# Shaping a nanobody against a SnoaL-like domain protein

The target is a SnoaL-like domain protein from Actinomycetes: MSPLRTPPAEHTATAAIGQLVTDWYRALDRHDPLPVLSALVTDDVVLHLPEGAVHGHSGLAQWYEAVTHRFFDEEHTLASLEVRLAAGPCAEVDLVVNWQTKVWQAPAARSTWLGFDAHQRWTVAHDGARWRIRTYTVTALAPMPGSPPL

The starting binder is a nanobody: QVQLVESGGGLVQAGGSLRLSCAASGFDYDFGTDAWFRRAPGKEREFVAAIAGIEGRTYYTDSVKGRFTISRDHAKNTVSLQMNSLRPEDTAVYYCARDFLLLPAPFWGNMLYWGQGTRVTVSA

Co-folded model of the target and the binder:
């Protein structure tokens, strides 16, 4: 963290958490190397996905292997974001993100587009240097018109 | 490291039953998709059955519906395939497979992790 004076704590924390959300989805869209994603989560992170629960950095690696093996042309567009700061360096985040992607199974002549509005709730924690995702919950995954369901 | 190990294959008479088991280790998630595929001599690997997600929704290829049952034991980290009313056409090497993701049926053949297979032979 910079030693420079920061803006009032509430504005700084909310802005930093917004950046965390942006960095996460940008990393997913680009299929960045795993360490980029690992830096954004706590050691004890849990992802609660429609598929099931994913635990810690080892689980994150296994989940990311599946994601990058299967999905391509991913695009996440943030539709809404609400941050609620809590006592201790913690916060809750409610968001909706539009997720669009493609999948392909050889020998099909064409890929298949998938599109969803994902409703999510995160908890985030500050470790003294940065905000990180501690829990990541997909509460609903609504297919866009024309998308196959998952 | 992750590992899937099948067991329970063998020789069985037509009309008989067999139970396959798949032991999973090294995975750090509670659920996902577990599936069975099979490869008959001279043929491509084909989907047999899957169990997916927290809710444990099951899927079967048409030729096994009503005869095969997939199940999951979370505590033992195993997935089983109960095969009843076996037919010579069920003769194949059976593979368990795992992927974290739920996907539409055309994409099940591209599972991320695979076992080495267990042979099932059904004699007339």
């Amino acid at each position: 963290m910079s030693p420079l004076r920061t803006p009032p704590a509430e504005h700084t924390a909310t802005a930093a958490i917004g950046q965390l959300v942006t960095d996460w989805y940008r990393a997913l869209d680009r299929h960045d190397p795993l360490p980029v994603l690992s830096a954004l989560v706590t050691d004890d992170v849990v992802l609660h996905l429609p598929e099931g629960a994913v635990h810690g950095h080892s689980g994150l690696a296994q989940w990311y292997e599946a994601v990058t093996h299967r999905f391509f042309d991913e695009e996440h567009t943030l539709a809404s974001l609400e941050v609620r700061l809590a006592a201790g360096p913690c916060a809750e985040v409610d968001l909706v993100v539009n997720w669009q992607t493609k999948v392909w199974q050889a020998p099909a002549a064409r890929s298949t587009w998938l599109g969803f509005d994902a409703h999510q709730r995160w908890t985030v924690a500050h470790d003294g240097a940065r905000w990180r995702i501690r829990t990541y919950t997909v509460t609903a995954l609504a297919p866009m018109p024309g998308s196959p369901p998952l | 490291q992750v590992q899937l190990v099948e067991s329970g294959g063998g020789l069985v008479q037509a009309g008989g039953s067999l139970r396959l088991s798949c032991a999973a280790s090294g995975f750090d998630y509670d659920f996902g998709t577990d599936a069975w595929f099979r490869r008959a001599p001279g043929k491509e690997r084909e989907f047999v059955a899957a169990i997916a997600g927290i809710e444990g929704r099951t899927y079967y290829t048409d030729s096994v519906k009503g005869r095969f049952t997939i199940s999951r034991d979370h505590a033992k980290n195993t997935v089983s395939l109960q095969m009843n009313s076996l037919r010579p056409e069920d003769t194949a090497v059976y593979y368990c497979a795992r992927d974290f993701l739920l996907l539409p049926a055309p994409f099940w053949g591209n599972m991320l992790y695979w076992g080495q297979g267990t042979r099932v032979t059904v004699s007339a």

The site combines a stretch of target backbone from Glu51 to His55, a helical surface carrying Gln62, Trp63, Ala66 and Arg70, and a patch around Gln105. The nanobody's CDR1 loop pairs with that backbone through hydrogen bonds, while CDR3 lays mostly hydrophobic side chains across the site.

All structures and binding changes here come from computation, with nothing measured in the lab. Numbering runs sequentially along each chain, without an antibody scheme. Each variant mutates the best nanobody so far, called the working design, and is compared with it.

## 1. Positions 29 and 110

After mutating tyrosine 29 to phenylalanine and asparagine 110 to leucine, predicted affinity is about the same, so neither is kept. Position 29 holds on to the target's Val54 but loses Gln62. Position 110 trades a hydrogen bond to target Gln105 for packing against it and Arg70, so gains and losses may cancel.

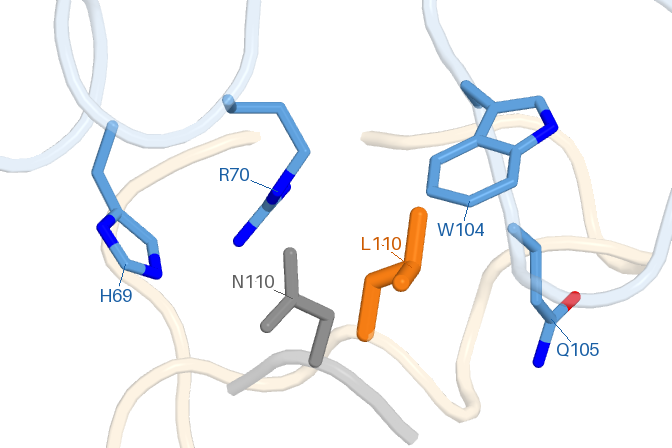
Asparagine 110 (old, gray) to leucine (new, orange), with target His69, Arg70, Trp104 and Gln105 in blue. Here and below, any dashes link polar atoms that lie close in one sampled model; only those that persist from model to model count as bonds in the text.

## 2. Positions 53, 99 and 106

Should we change glycine 53 to isoleucine, aspartate 99 to tyrosine and proline 106 to asparagine, recognition is expected to deteriorate. No reliable pose emerges. Losing Asp99's salt bridge to target Arg70 is one possible cause.

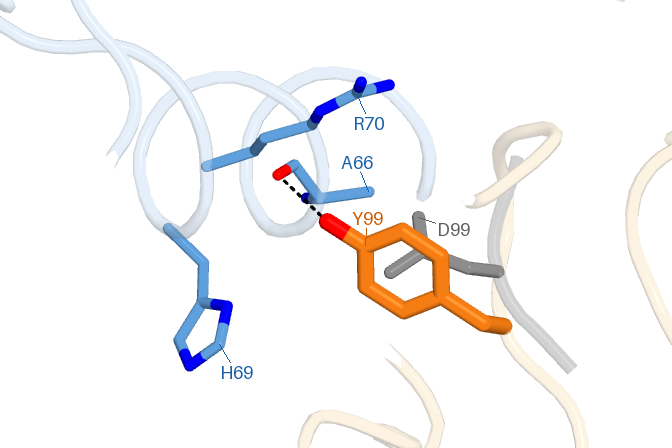
Aspartate 99 to tyrosine, with target Ala66, His69 and Arg70.

## 3. Positions 53 and 110

For glycine 53 to tyrosine with asparagine 110 to tyrosine, the computed verdict is detrimental. The added rings may crowd the interface, but the binder's placement is too uncertain for contacts to explain the result.

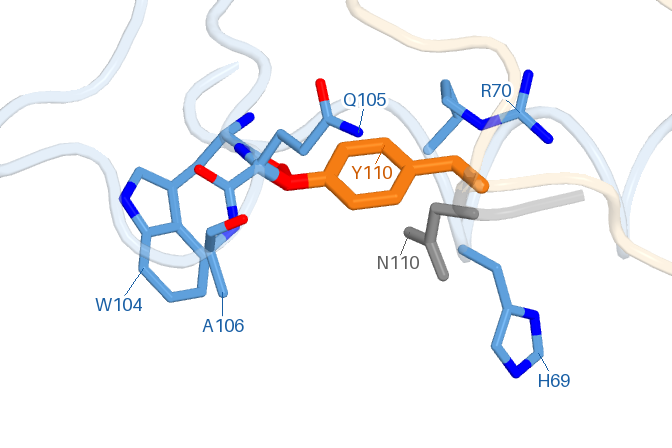
Asparagine 110 to tyrosine, with target His69, Arg70, Trp104 and Gln105.

## 4. Positions 101 and 107

Modelled binding after leucine 101 to proline and phenylalanine 107 to tyrosine is far better than the working design's, and both carry forward. Pro101 touches the same target residues as leucine did (Ala66, Val67, Arg70 and Phe71), but its ring restricts the backbone and may steady the loop. Tyr107 keeps the old packing and adds a hydrogen bond to target Thr112. Either mutation could account for the gain.

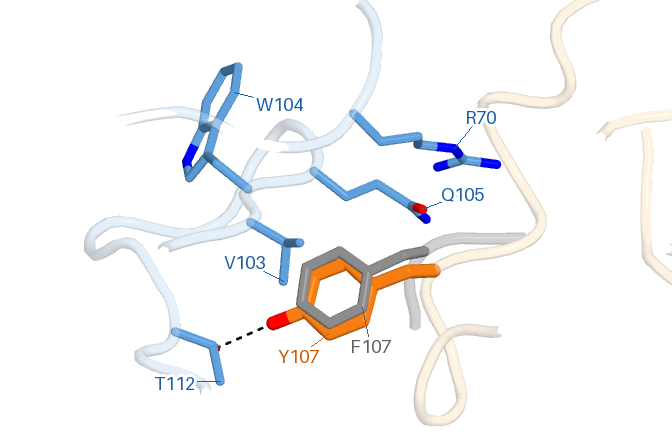
Phenylalanine 107 to tyrosine, with target Val103, Trp104, Gln105 and Thr112.

## 5. Positions 28 and 30

After aspartate 28 to threonine and aspartate 30 to glutamate, predicted affinity is far lower. Thr28 gains hydrogen bonds around the target's Ser58, yet both positions lose their bonds to target His55. That suggests the pairing with this strand matters more than extra polar contacts nearby.

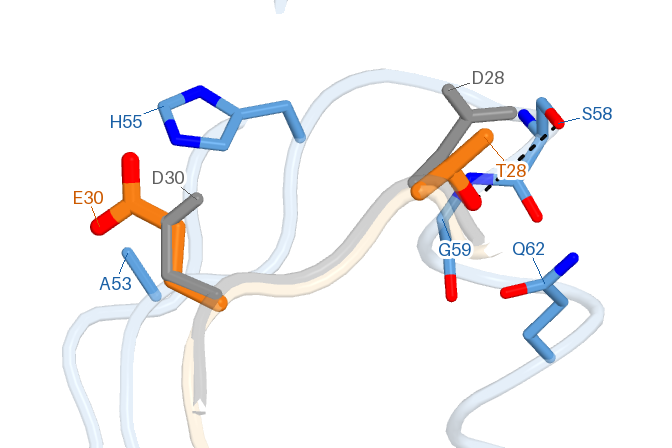
Aspartate 28 to threonine and aspartate 30 to glutamate, with target Ala53, His55, Ser58 and Gln62.

## 6. Positions 29, 100 and 109

With tyrosine 29 to phenylalanine, phenylalanine 100 to proline and glycine 109 to tyrosine, recognition is expected to improve. All three join the working design.

The pose shifts: Pro100 rests on the target's Trp63 and Ala66, while Pro101 moves over to target Leu49, Glu51 and Gly52. Tyr109 packs against target Gln105 and forms a backbone hydrogen bond with Arg70, and Phe29 keeps the tyrosine's contacts. Adjacent prolines may stiffen a well-fitting loop, though no mutation is isolated here.

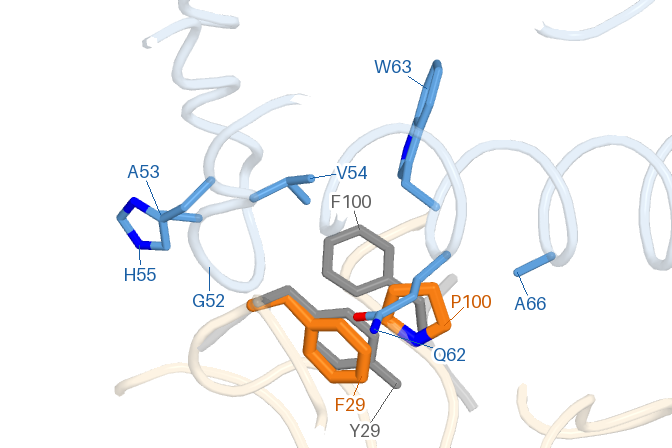
Phenylalanine 100 to proline and tyrosine 29 to phenylalanine, with target Val54, Gln62, Trp63 and Ala66.

## 7. Positions 99 and 112

Aspartate 99 to leucine with leucine 112 to phenylalanine is computed to be strongly detrimental. Leu99 still touches target Arg70 but cannot pair with its charge. The binder adopts a different pose, with Phe112 off the helix and against target Glu51. The lost salt bridge, the bulkier ring or both may be responsible.

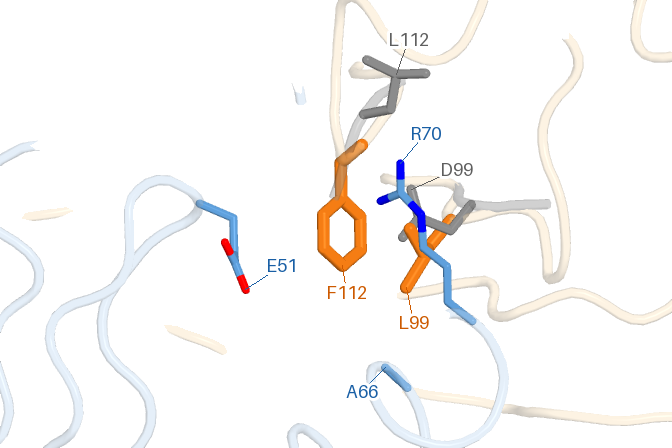
Leucine 112 to phenylalanine and aspartate 99 to leucine, with the old binder laid onto the new pose beside target Glu51, Ala66 and Arg70.

## 8. Position 103

Predicted binding after leucine 103 to valine is on par with the working design's, so leucine stays. Valine keeps the target's Phe71 and Trp99 and exchanges Phe116 for Leu141. This hydrophobic patch appears to accept either size.

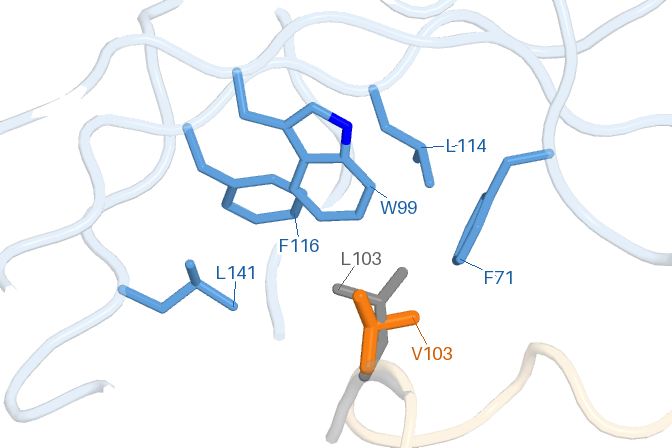
Leucine 103 to valine, with target Phe71, Trp99, Phe116 and Leu141.

## 9. Positions 28, 101 and 107

After aspartate 28 to serine, proline 101 to leucine and tyrosine 107 to phenylalanine, computed affinity is far lower. Ser28 preserves the aspartate's contacts, and Phe107 gains packing. Leu101, however, leaves the target's Leu49 region for Ala66, Val67 and Arg70, which the binder's Leu102 gives up. This rearrangement may be the cost.

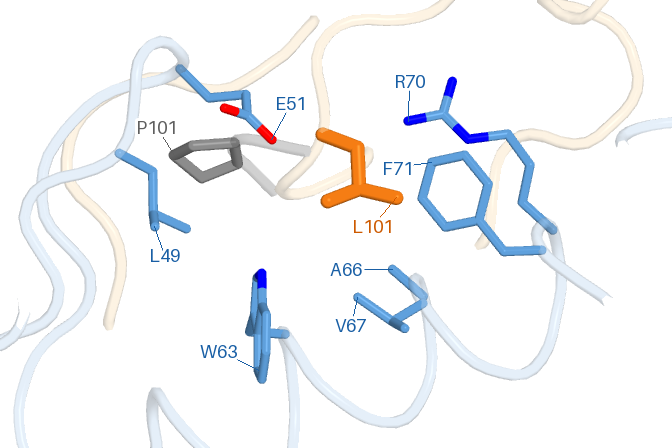
Proline 101 to leucine, with target Leu49, Trp63, Ala66 and Arg70.

## 10. Position 101

Should we change only proline 101 to asparagine, recognition is predicted to deteriorate sharply. Hydrogen bonds to target Glu51 and Arg70 replace proline's packing and its backbone bond to target Trp63. The pose shifts, and the binder's Leu102 again leaves the helix. Polar contacts seem a poor substitute here.

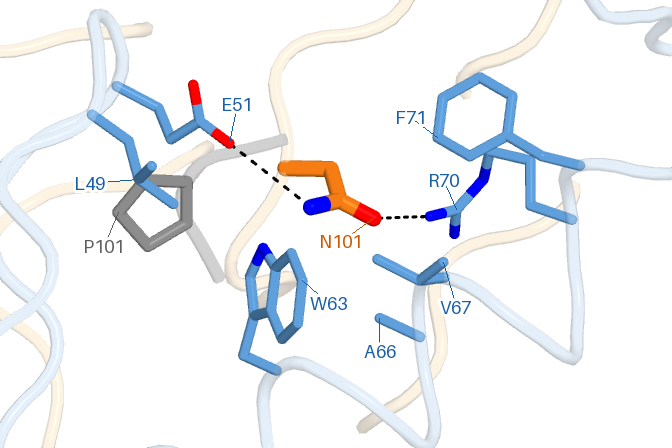
Proline 101 to asparagine, with target Leu49, Glu51, Trp63 and Arg70.

## 11. Position 101

For proline 101 to isoleucine, the modelled verdict is strongly detrimental. Ile101 moves to the target's Ala66, Arg70 and Phe71, and the binder's Leu102 loses its helix contacts once more. Since polar and hydrophobic replacements both fare badly, proline probably matters for the shape it gives this loop.

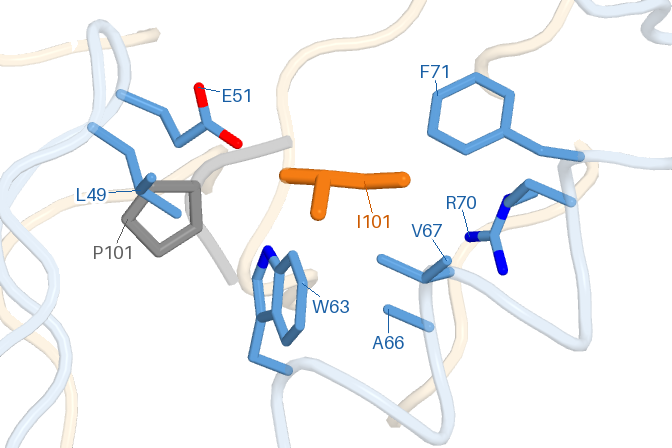
Proline 101 to isoleucine, with target Leu49, Ala66, Arg70 and Phe71.

## 12. Position 112

Predicted binding after leucine 112 to isoleucine is better than the working design's, and the mutation is kept. Both side chains touch target Glu65, Ala66 and His69. Next door, the binder's Tyr113 gains packing and a hydrogen bond with target Gln62, although Asn110 loses a backbone bond to target His69. Branching closer to the backbone may help position Tyr113.

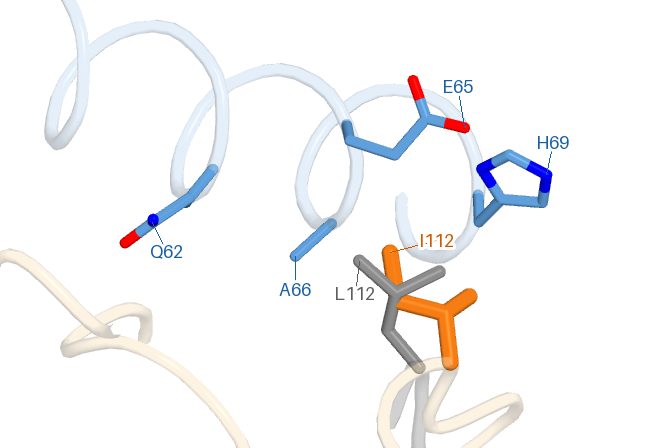
Leucine 112 to isoleucine, with target Gln62, Glu65, Ala66 and His69.

## 13. Position 107

After tyrosine 107 to leucine, modelled affinity is about the same, and tyrosine stays. The backbone hydrogen bond to target Arg70 survives, while packing moves from target Leu114 to Val103. In this version of the loop, the ring and its hydroxyl appear dispensable.

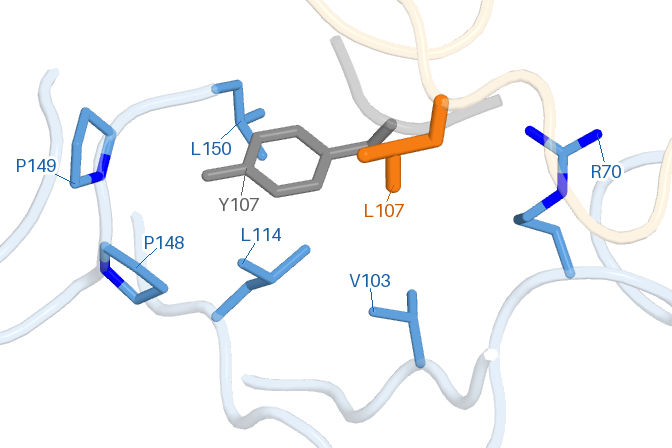
Tyrosine 107 to leucine, with target Arg70, Val103 and Leu114.

## 14. Positions 26, 27 and 106

With glycine 26 to serine, phenylalanine 27 to asparagine and proline 106 to glutamate, recognition is expected to deteriorate greatly. There is no dependable pose to explain why. Of the original residues, only Gly26 has a firm contact, with target Gln62, so altered loop shapes are a possibility.

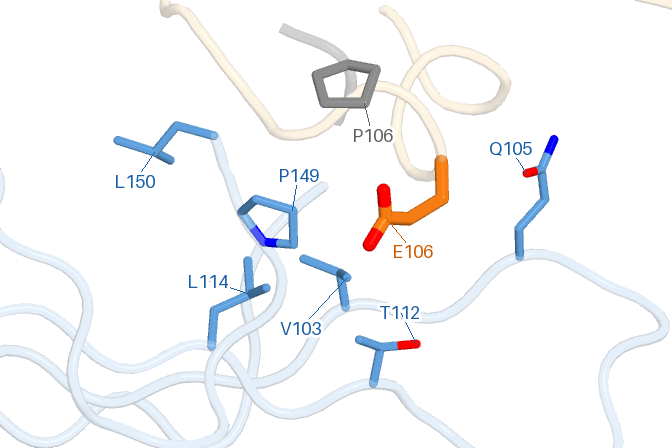
Proline 106 to glutamate, with the variant laid onto the earlier pose beside target Val103, Gln105, Leu114 and Leu150.

## 15. Positions 26, 31 and 53

Combining glycine 26 to glutamate, phenylalanine 31 to tyrosine and glycine 53 to proline is computed to be strongly detrimental. Glu26 keeps the bond to target Gln62, but Tyr31 only grazes target Gly52. Binder positions 32 and 53 both lose backbone hydrogen bonds to target Glu51, which new packing apparently cannot replace. Proline has no backbone NH to donate.

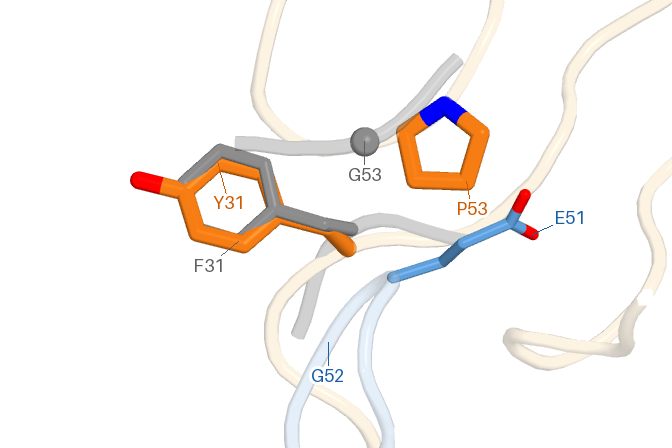
Phenylalanine 31 to tyrosine and glycine 53 to proline, with target Glu51 and Gly52.

## 16. Positions 28 and 29

Predicted binding after aspartate 28 to leucine and phenylalanine 29 to isoleucine is far worse than the working design's. Leu28 loses the hydrogen bonds to target His55 and Ser58, while Ile29 exchanges target Gln62 for Trp63. As in variant 5, disrupted strand pairing is a plausible cause.

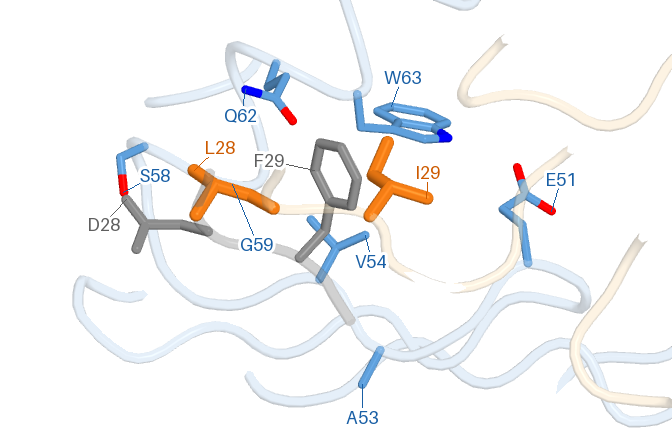
Aspartate 28 to leucine and phenylalanine 29 to isoleucine, with target Val54, Ser58, Gln62 and Trp63.

## 17. Positions 53, 104 and 107

After glycine 53 to alanine, proline 104 to glycine and tyrosine 107 to asparagine, predicted affinity is lower. Position 104 stops packing against target Glu51 and Leu150, and position 107 leaves target Leu114. The binder's Asp99 also loses its salt bridge. New backbone hydrogen bonds form, but seemingly do not compensate.

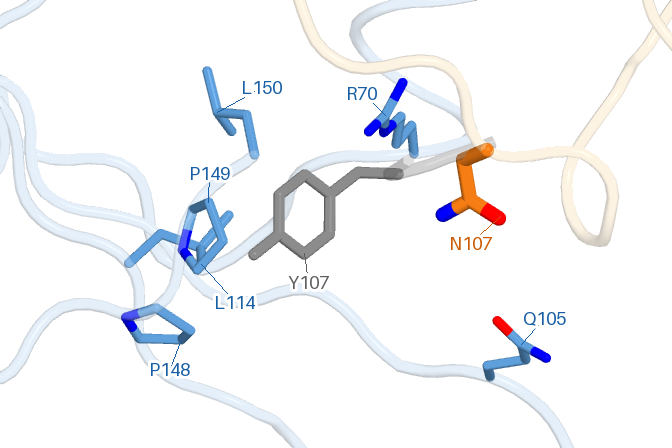
Tyrosine 107 to asparagine, with target Arg70, Gln105 and Leu114.

## The final design

Variant 12 is the overall best, with a confidently modelled interface and far better predicted binding than the start. It carries Phe29, Pro100, Pro101, Tyr107, Tyr109 and Ile112.

Its sequence is: QVQLVESGGGLVQAGGSLRLSCAASGFDFDFGTDAWFRRAPGKEREFVAAIAGIEGRTYYTDSVKGRFTISRDHAKNTVSLQMNSLRPEDTAVYYCARDPPLLPAPYWYNMIYWGQGTRVTVSA

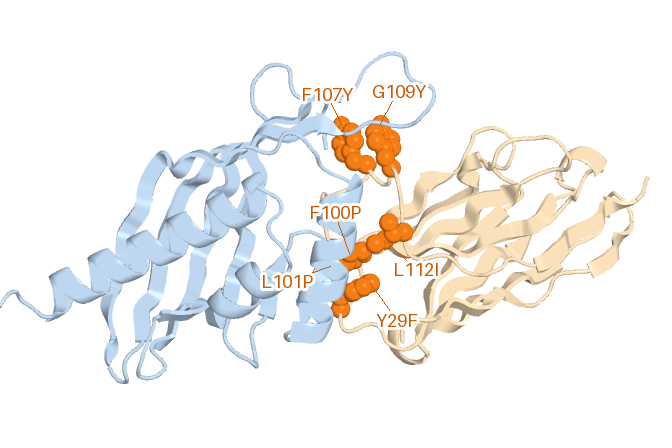
The final complex, with the target pale blue, the binder pale orange and side chains that differ from the start as orange spheres.

## What this target wants

In CDR1, the predictions favor intact backbone pairing with the target's Glu51, Ala53 and His55, with aspartates at binder positions 28 and 30 and an aromatic ring at 29. In CDR2, glycine is the cautious choice at 53: every variant replacing it fares worse, though always alongside other mutations.

In CDR3, they favor an acidic residue at 99 facing target Arg70, followed by prolines at 100 and 101 and hydrophobic residues at 102 and 103 against target Phe71. Tyrosine at 109 covers target Gln105, though its own contribution is untested. The clearest evidence, from single mutations, supports proline at 101 and isoleucine at 112 against the target's helix. There is latitude at 103 (leucine or valine) and 107 (tyrosine or leucine).

The predictions argue against replacing the binder's Pro101, giving up the salt bridge to target Arg70, or trading the hydrogen bonds to target Glu51 and His55 for other contacts.